# A nanobody against the helices of a MarR family regulator

The target, a MarR family transcriptional regulator from Acidimicrobiia: MAEVDLTLAQYRVLVFVDGVDRPATEVARLLGVSPSTLTSVVDGLCGRDLVQRLSDPADGRRVVLSITDDGRARVARADAAVADRLSGLLARLGPERASAALDGLDLLNEAMDDYLREHFGGRR

The starting nanobody: QVKLEESGGGSVQAGGSLRLSCAASGHTSSSIFMGWFRQVPGKEREGVARIITKDGSTWYADSVRDRFTISQDNAKNTVYLQMNSLKLEDTAIYYCTLHEYDAGRPFGVRPVWGQGTQVTVSS

Modelled complex:
Amino acid sequence: MAEVDLTLAQYRVLVFVDGVDRPATEVARLLGVSPSTLTSVVDGLCGRDLVQRLSDPADGRRVVLSITDDGRARVARADAAVADRLSGLLARLGPERASAALDGLDLLNEAMDDYLREHFGGRR
Amino acid sequence: QVKLEESGGGSVQAGGSLRLSCAASGHTSSSIFMGWFRQVPGKEREGVARIITKDGSTWYADSVRDRFTISQDNAKNTVYLQMNSLKLEDTAIYYCTLHEYDAGRPFGVRPVWGQGTQVTVSS
Repeated sequence: MAEVDLTLAQYRVLVFVDGVDRPATEVARLLGVSPSTLTSVVDGLCGRDLVQRLSDPADGRRVVLSITDDGRARVARADAAVADRLSGLLARLGPERASAALDGLDLLNEAMDDYLREHFGGRR
Repeated sequence: QVKLEESGGGSVQAGGSLRLSCAASGHTSSSIFMGWFRQVPGKEREGVARIITKDGSTWYADSVRDRFTISQDNAKNTVYLQMNSLKLEDTAIYYCTLHEYDAGRPFGVRPVWGQGTQVTVSS
């Protein structure tokens, strides 16, 4: 995160709104922070033109957070930095163990998806 | 985001060779791994060959070791699978894969799959 000049909280806000505009209250809930804490994080992002506040078309009293083009570019750079680090860690294991580790991560993601669907997937 | 396009499949006599290509387009900077899986209808997919993006080191399944070679062209975000000394049991649908970092996933890694290309080996 430091190499792309984002705090973890800033990065998480950008990820939550990348590809989908979200009400500020929803982002605060997803991030697990108070509305005042979210406001402070978003103020910093807005000051850097990475996020903008919009009025909700359905309810003009609600604030909706929308990522900017610069915000998307910043997320892409942060994602690339993390990917480079992960690829380097896998390289240290060597190809046999790296391949096995990726298979394990795929299995853990599959198990998590099954758990969430069972406990939080609407019909379930 | 990332799209994978395979090519080079087809039919060949046993003992022959084929070269598969997989071009990645879109935001490939989050790539960690590229590789190939194959699937015979009615059976589970099996890994064939993989290459680590950072350093280019390679892995092969035992069934194809010394017959298949994976390589990459970093300038084109493309990987190749050179398949030599093909056997009847190599007949399968071959899928290109790319594993990328995905911040939205609990464990941060997501496979991207191509459409698949048929390889048929006949006697």

The site was helical, running mainly from target D79 to D113, with Y11 and V15 alongside. The binder's CDR1 lay near target A83, L86 and L90, its CDR2 spanned target D84 to D103, and its CDR3 reached from target Y11 across to M112.

All structures and binding effects here were computed, and none was measured. Numbering is sequential along each chain, without an antibody scheme. Every change was made in the binder and compared with the reference, the best design up to that point.

## Aromatic side chains in CDR3

In the R110->Y design, the predicted bond with the target was stronger than in the starting nanobody. The arginine had made no lasting contact, whereas the tyrosine rested against target N109 and hydrogen-bonded to target D113. A ring offering both a flat surface and a hydroxyl may have suited this polar patch, although a few contacts shifted elsewhere too. This design became the reference.

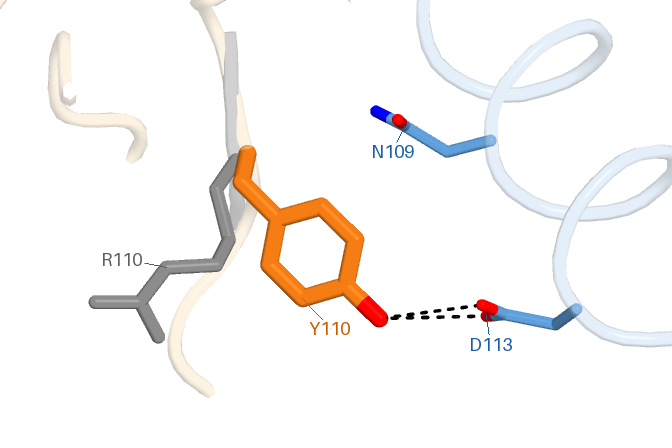
R110->Y beside target N109 and D113, with the old side chain in gray, the new one in orange and target residues in blue. In every panel, a dashed line is a polar contact in that particular model; some don't hold up in repeat predictions, and the text doesn't count them.

Y101->F likely made the binder neither tighter nor looser than the reference. Both rings lay against target D79, V82, A83 and L86, which suggested that the hydroxyl added little on this mostly nonpolar patch. Tyrosine stayed.

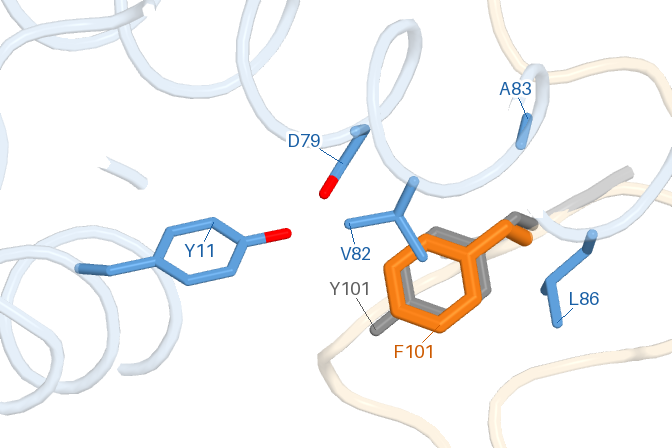
Y101->F with target Y11, D79, V82, A83 and L86.

## The target helix from S99 to N109

It would seem that R50->L left predicted affinity lower. This CDR2 arginine had hydrogen-bonded to the side chain and backbone of target S99, leaned on target L102 and formed a salt bridge with target D103. Leucine, shorter and uncharged, only grazed S99. Losing that polar network probably accounted for the drop, and arginine was kept.

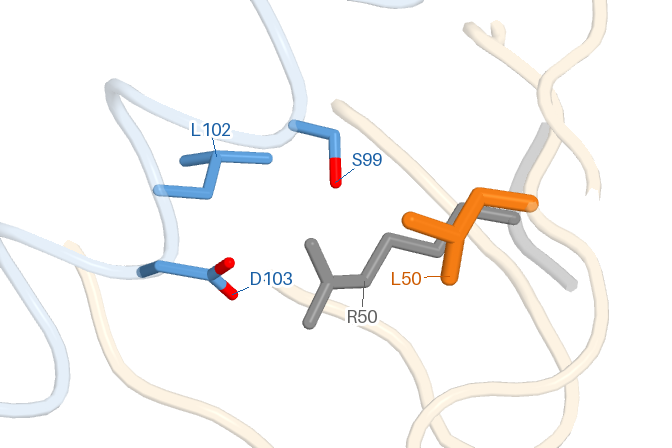
R50->L with target S99, L102 and D103.

The V109->Y design looked, in the prediction, like a far worse binder than the reference. The CDR3 valine had sat against target L105, with its backbone hydrogen-bonded to target N109. Tyrosine kept both contacts and also reached target L102, but binder F33 lost target L90, binder R50 lost L102, and binder W59 lost its hydrogen bond to target E96. The ring may have crowded its neighbors out of place, so valine stayed.

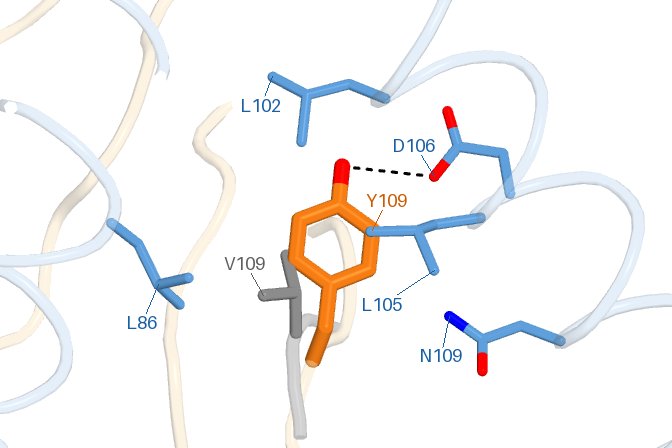
V109->Y with target L86, L102, L105, D106 and N109.

## CDR1 and the target's leucines

Under S31->I, computed affinity held steady. Serine had only brushed target A83 and S87, and isoleucine only brushed S87. A hydrophobic side chain probably had little to bury at this peripheral position, and the change was not adopted.

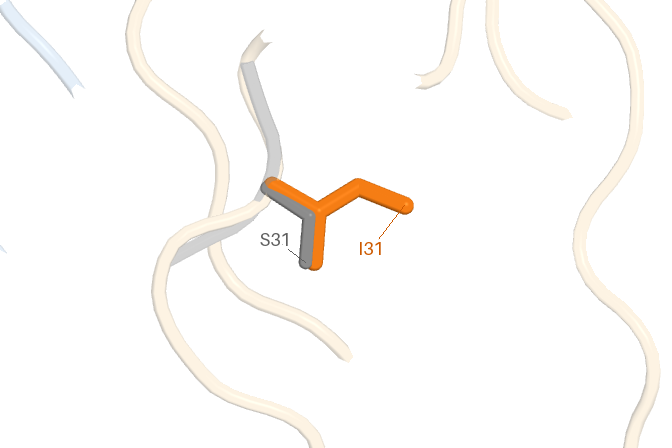
S31->I, with no target residue near enough to be drawn.

With F33->V, the binder was expected to bind more tightly. Phenylalanine had touched target L90, A98 and L102, while valine retained only L102. Meanwhile binder R50 gained a salt bridge to target D106. The smaller side chain may have let its neighbors settle more favorably, despite covering less of the target itself. This design, carrying R110->Y and F33->V, became the reference.

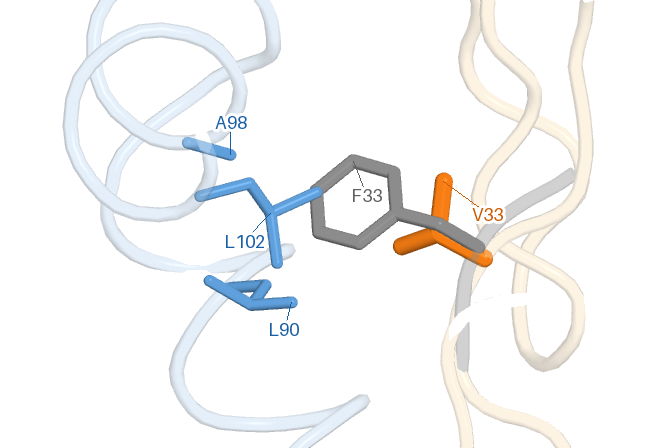
F33->V with target L90, A98 and L102.

## CDR3 and its neighbors across the helical face

In the design combining Y101->E, V109->F and P111->Y, the predicted bond was far weaker than in the reference. No reliable bound arrangement emerged, so the new contacts were unknown. Glutamate replaced the ring beside target V82, L86 and the acidic D79, phenylalanine added bulk by target L105, and tyrosine replaced a proline that had skimmed target D106 and N109. Charge repulsion and crowding were both plausible, but neither was isolated. The set was dropped.

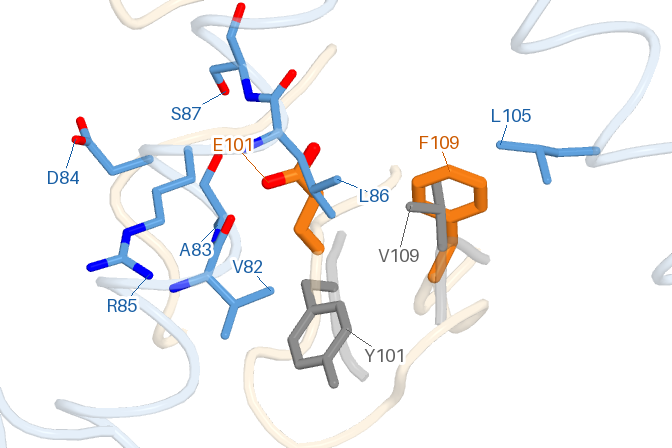
V109->F and Y101->E overlaid on the reference's pose, with target V82 through S87 and L105.

D102->S likely made the binder neither tighter nor looser. The CDR3 aspartate had no stable partner, and serine came only lightly against target D79. The backbone of binder A103 gained a hydrogen bond to D79, while binder R105 and Y110 lost their links to target D113. These shifts may have offset one another, and the reference stood.

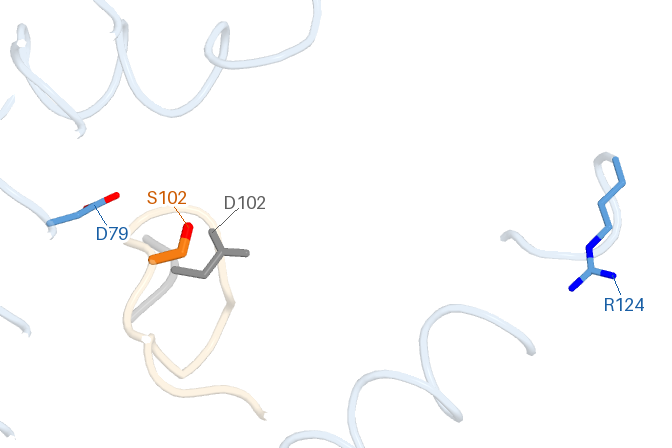
D102->S with target D79 and R124.

It would seem that I32->F, R50->L and Y101->K together left predicted affinity far lower. The complex could not be modelled with confidence. Isoleucine had fitted against target A83, L86 and S87, arginine had bridged to target D103 and D106, and tyrosine had covered target V82 and L86. R50->L had already been unfavorable alone, and the added bulk at binder position 32 or charge at 101 may have compounded it. None was retained.

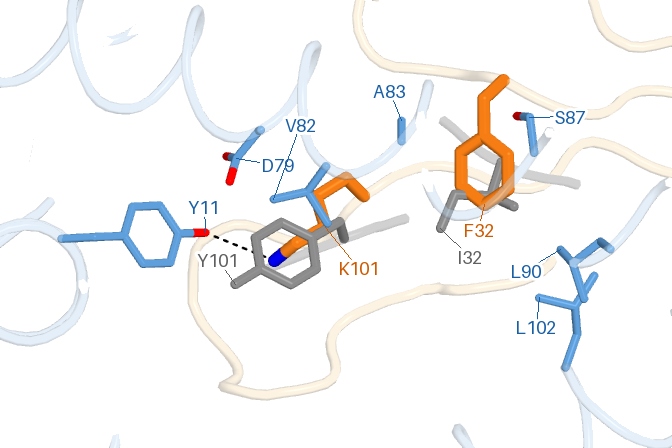
Y101->K and I32->F with target Y11, D79, V82, A83, S87, L90 and L102.

The F107->S design looked like a far worse binder in the prediction. The CDR3 phenylalanine had lain across target L108, N109 and M112, and with serine no dependable placement was found. Because this was a single change, it pointed to the ring as an anchor: a small polar side chain could hardly cover the same leucine and methionine surface. Phenylalanine stayed.

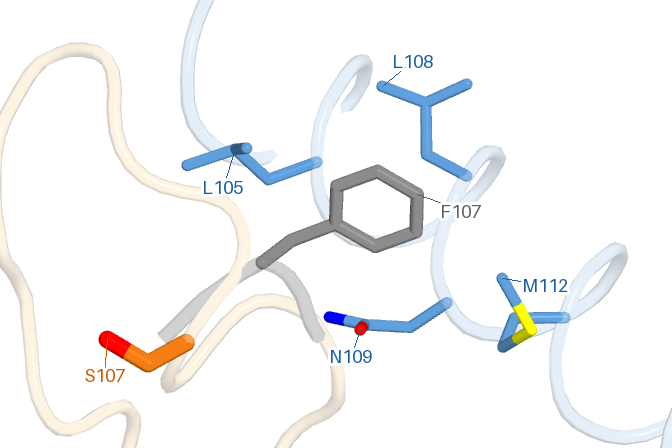
F107->S overlaid on the reference's pose, with target L105, L108, N109 and M112.

Under S30->Y, I52->T and V109->I together, computed affinity held steady. In CDR1, tyrosine turned a glancing approach into contact with target D79 and A80. In CDR2, threonine gave up the isoleucine's contact with target L90. The new isoleucine in CDR3 preserved valine's contacts and added target L86. Gains and losses may have cancelled, but a modest aliphatic enlargement at binder position 109 seemed tolerable in this combination. The reference was unchanged.

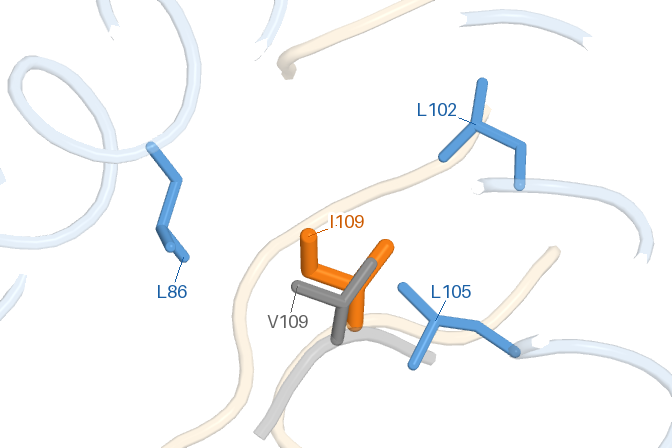
V109->I with target L86, L102 and L105.

## CDR3 around target M112

With P106->F, the binder was expected to bind just as tightly. Proline and phenylalanine each rested on target M112, and the larger ring found no further partner. Binder I32 and K54 gained backbone hydrogen bonds to target S87 without an evident net benefit. Either nonpolar side chain apparently sufficed, and proline was kept.

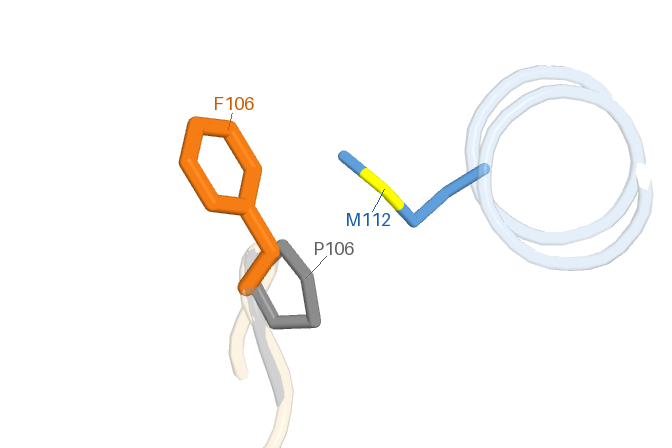
P106->F with target M112.

In the design with G104->S, F107->R and Y110->L, the predicted bond was far weaker than in the reference, and the binder's position was uncertain. Glycine had only skimmed target V15, whereas phenylalanine had covered target L108 and M112, and tyrosine had hydrogen-bonded to target D113. Putting a charge in place of the phenylalanine was a likely culprit, given the F107->S result, but the other changes could have contributed. All were discarded.

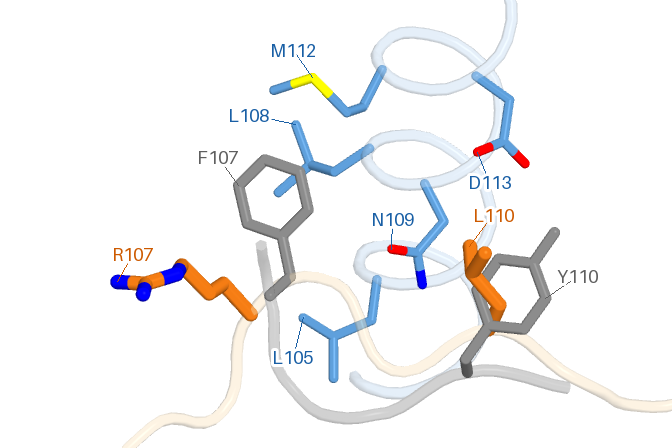
F107->R and Y110->L overlaid on the reference's pose, with target L105, L108, N109, M112 and D113.

## CDR3 between target V82 and N109

Y101->I likely made the binder neither tighter nor looser. Isoleucine kept the tyrosine's contacts with target V82, A83 and L86 but lost D79, while the backbone of binder A103 gained a hydrogen bond to target R12. Together with Y101->F, this suggested that nonpolar coverage mattered more here than aromaticity. Tyrosine remained.

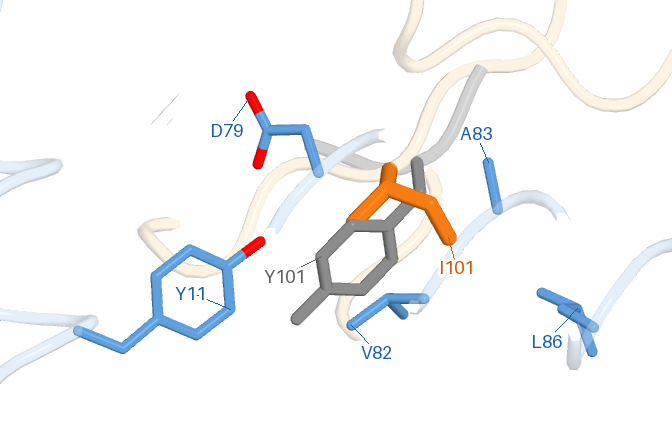
Y101->I with target Y11, D79, V82, A83 and L86.

It would seem that V109->R left predicted affinity far lower. Valine had nestled against target L105, and arginine yielded no trustworthy model of the complex. A long, charged side chain probably fitted poorly among the target's leucines, consistent with the limited room suggested by V109->Y. Valine was retained.

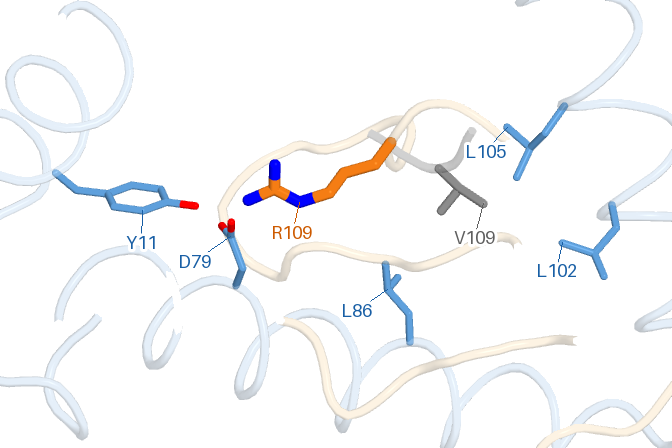
V109->R overlaid on the reference's pose, with target Y11, D79, L86, L102 and L105.

The P111->V design looked like neither a better nor a worse binder in the prediction. Proline had made only marginal contact with target D106 and N109, and valine was similarly marginal at D106. Neither seemed to contribute much directly, and the reference stood.

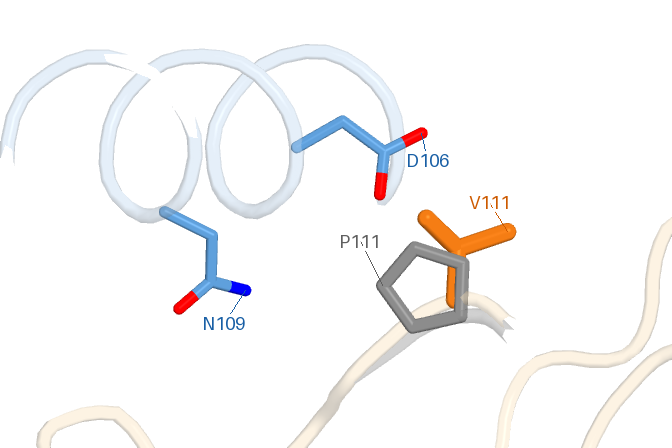
P111->V with target D106 and N109.

## CDR2 and the target surface from D84 to S99

Under S30->Q, D55->S and W59->R together, computed affinity went down sharply. Binder positions 30 and 55 hardly met the target before or after. Tryptophan, however, had covered target P95, E96 and S99. Arginine kept P95 and S99 but lost E96, forming no salt bridge despite its opposite charge. Losing the broad ring was the most plausible cause, though it was not tested alone. The set was not adopted.

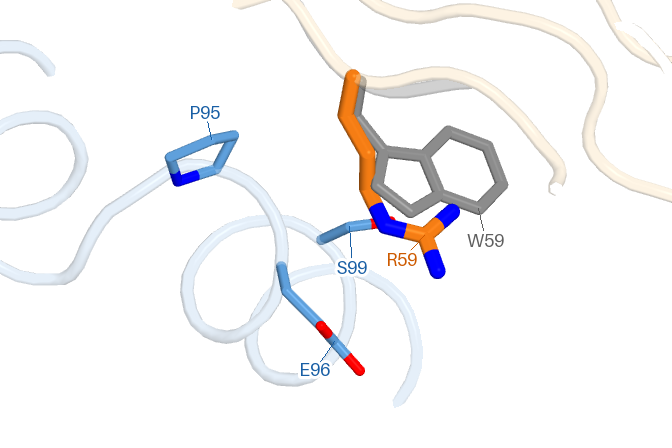
W59->R with target P95, E96 and S99.

With D55->R, E100->L and A103->G together, the binder was expected to bind more tightly. The CDR2 aspartate had only grazed target A91. Arginine formed a salt bridge with target D84, hydrogen-bonded to its backbone and lay against target S87, displacing binder K54 from its roles in that bridge and at S87. Binder I52 also gained target S87 and A91. In CDR3, position 100 had no lasting contact either way, and glycine loosened alanine's hold on target Y11 and V15. The arginine offered the clearest explanation, but its share was not isolated. This design became the reference.

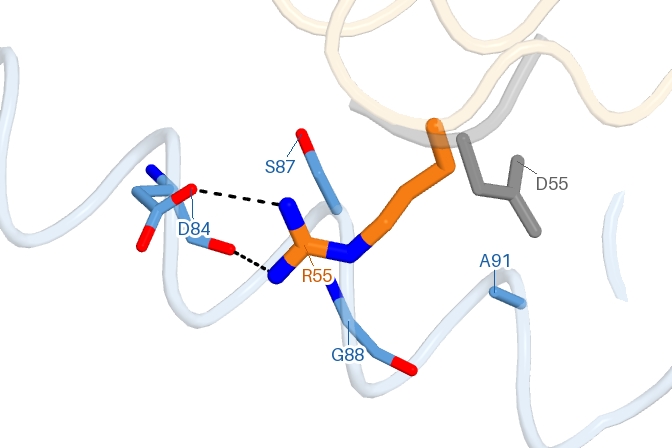
D55->R with target D84, S87, G88 and A91.

## The resulting interface

The best design overall carried F33->V, D55->R, E100->L, A103->G and R110->Y. It was predicted to bind far better than the starting nanobody, with a confidently modelled interface.

Its sequence: QVKLEESGGGSVQAGGSLRLSCAASGHTSSSIVMGWFRQVPGKEREGVARIITKRGSTWYADSVRDRFTISQDNAKNTVYLQMNSLKLEDTAIYYCTLHLYDGGRPFGVYPVWGQGTQVTVSS

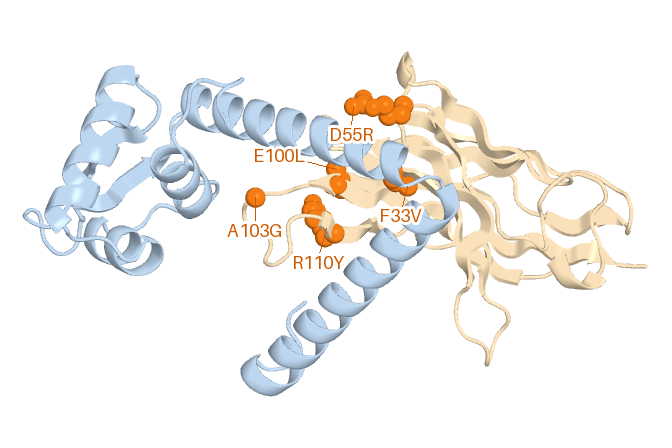
The whole final complex, with the target in pale blue, the binder in pale orange and side chains that differ from the start as orange spheres.

The predictions favored nonpolar side chains sized to fit the target's helices. Binder F107 on target L108 and M112 was a clear anchor, and binder position 109 called for a compact aliphatic residue against target L105. Binder position 101 accepted tyrosine, phenylalanine or isoleucine over target V82, A83 and L86, with binder I32 beside it. At binder position 33, valine was preferred to phenylalanine.

Around that core, the predictions favored binder R50 at target S99 and D103 and, on the evidence of combined changes, binder R55 at target D84 and binder W59 over target P95 and E96. Tyrosine was preferred to arginine at binder position 110, although its target contacts did not persist in the final model. Binder positions 31, 102, 106 and 111 tolerated the single changes tried.

The predictions argued against removing the R50 charge, replacing F107 with a polar residue, or putting a large ring or a charge at binder position 109. Charges at binder position 101 were also suspect, though they were tried only alongside other changes.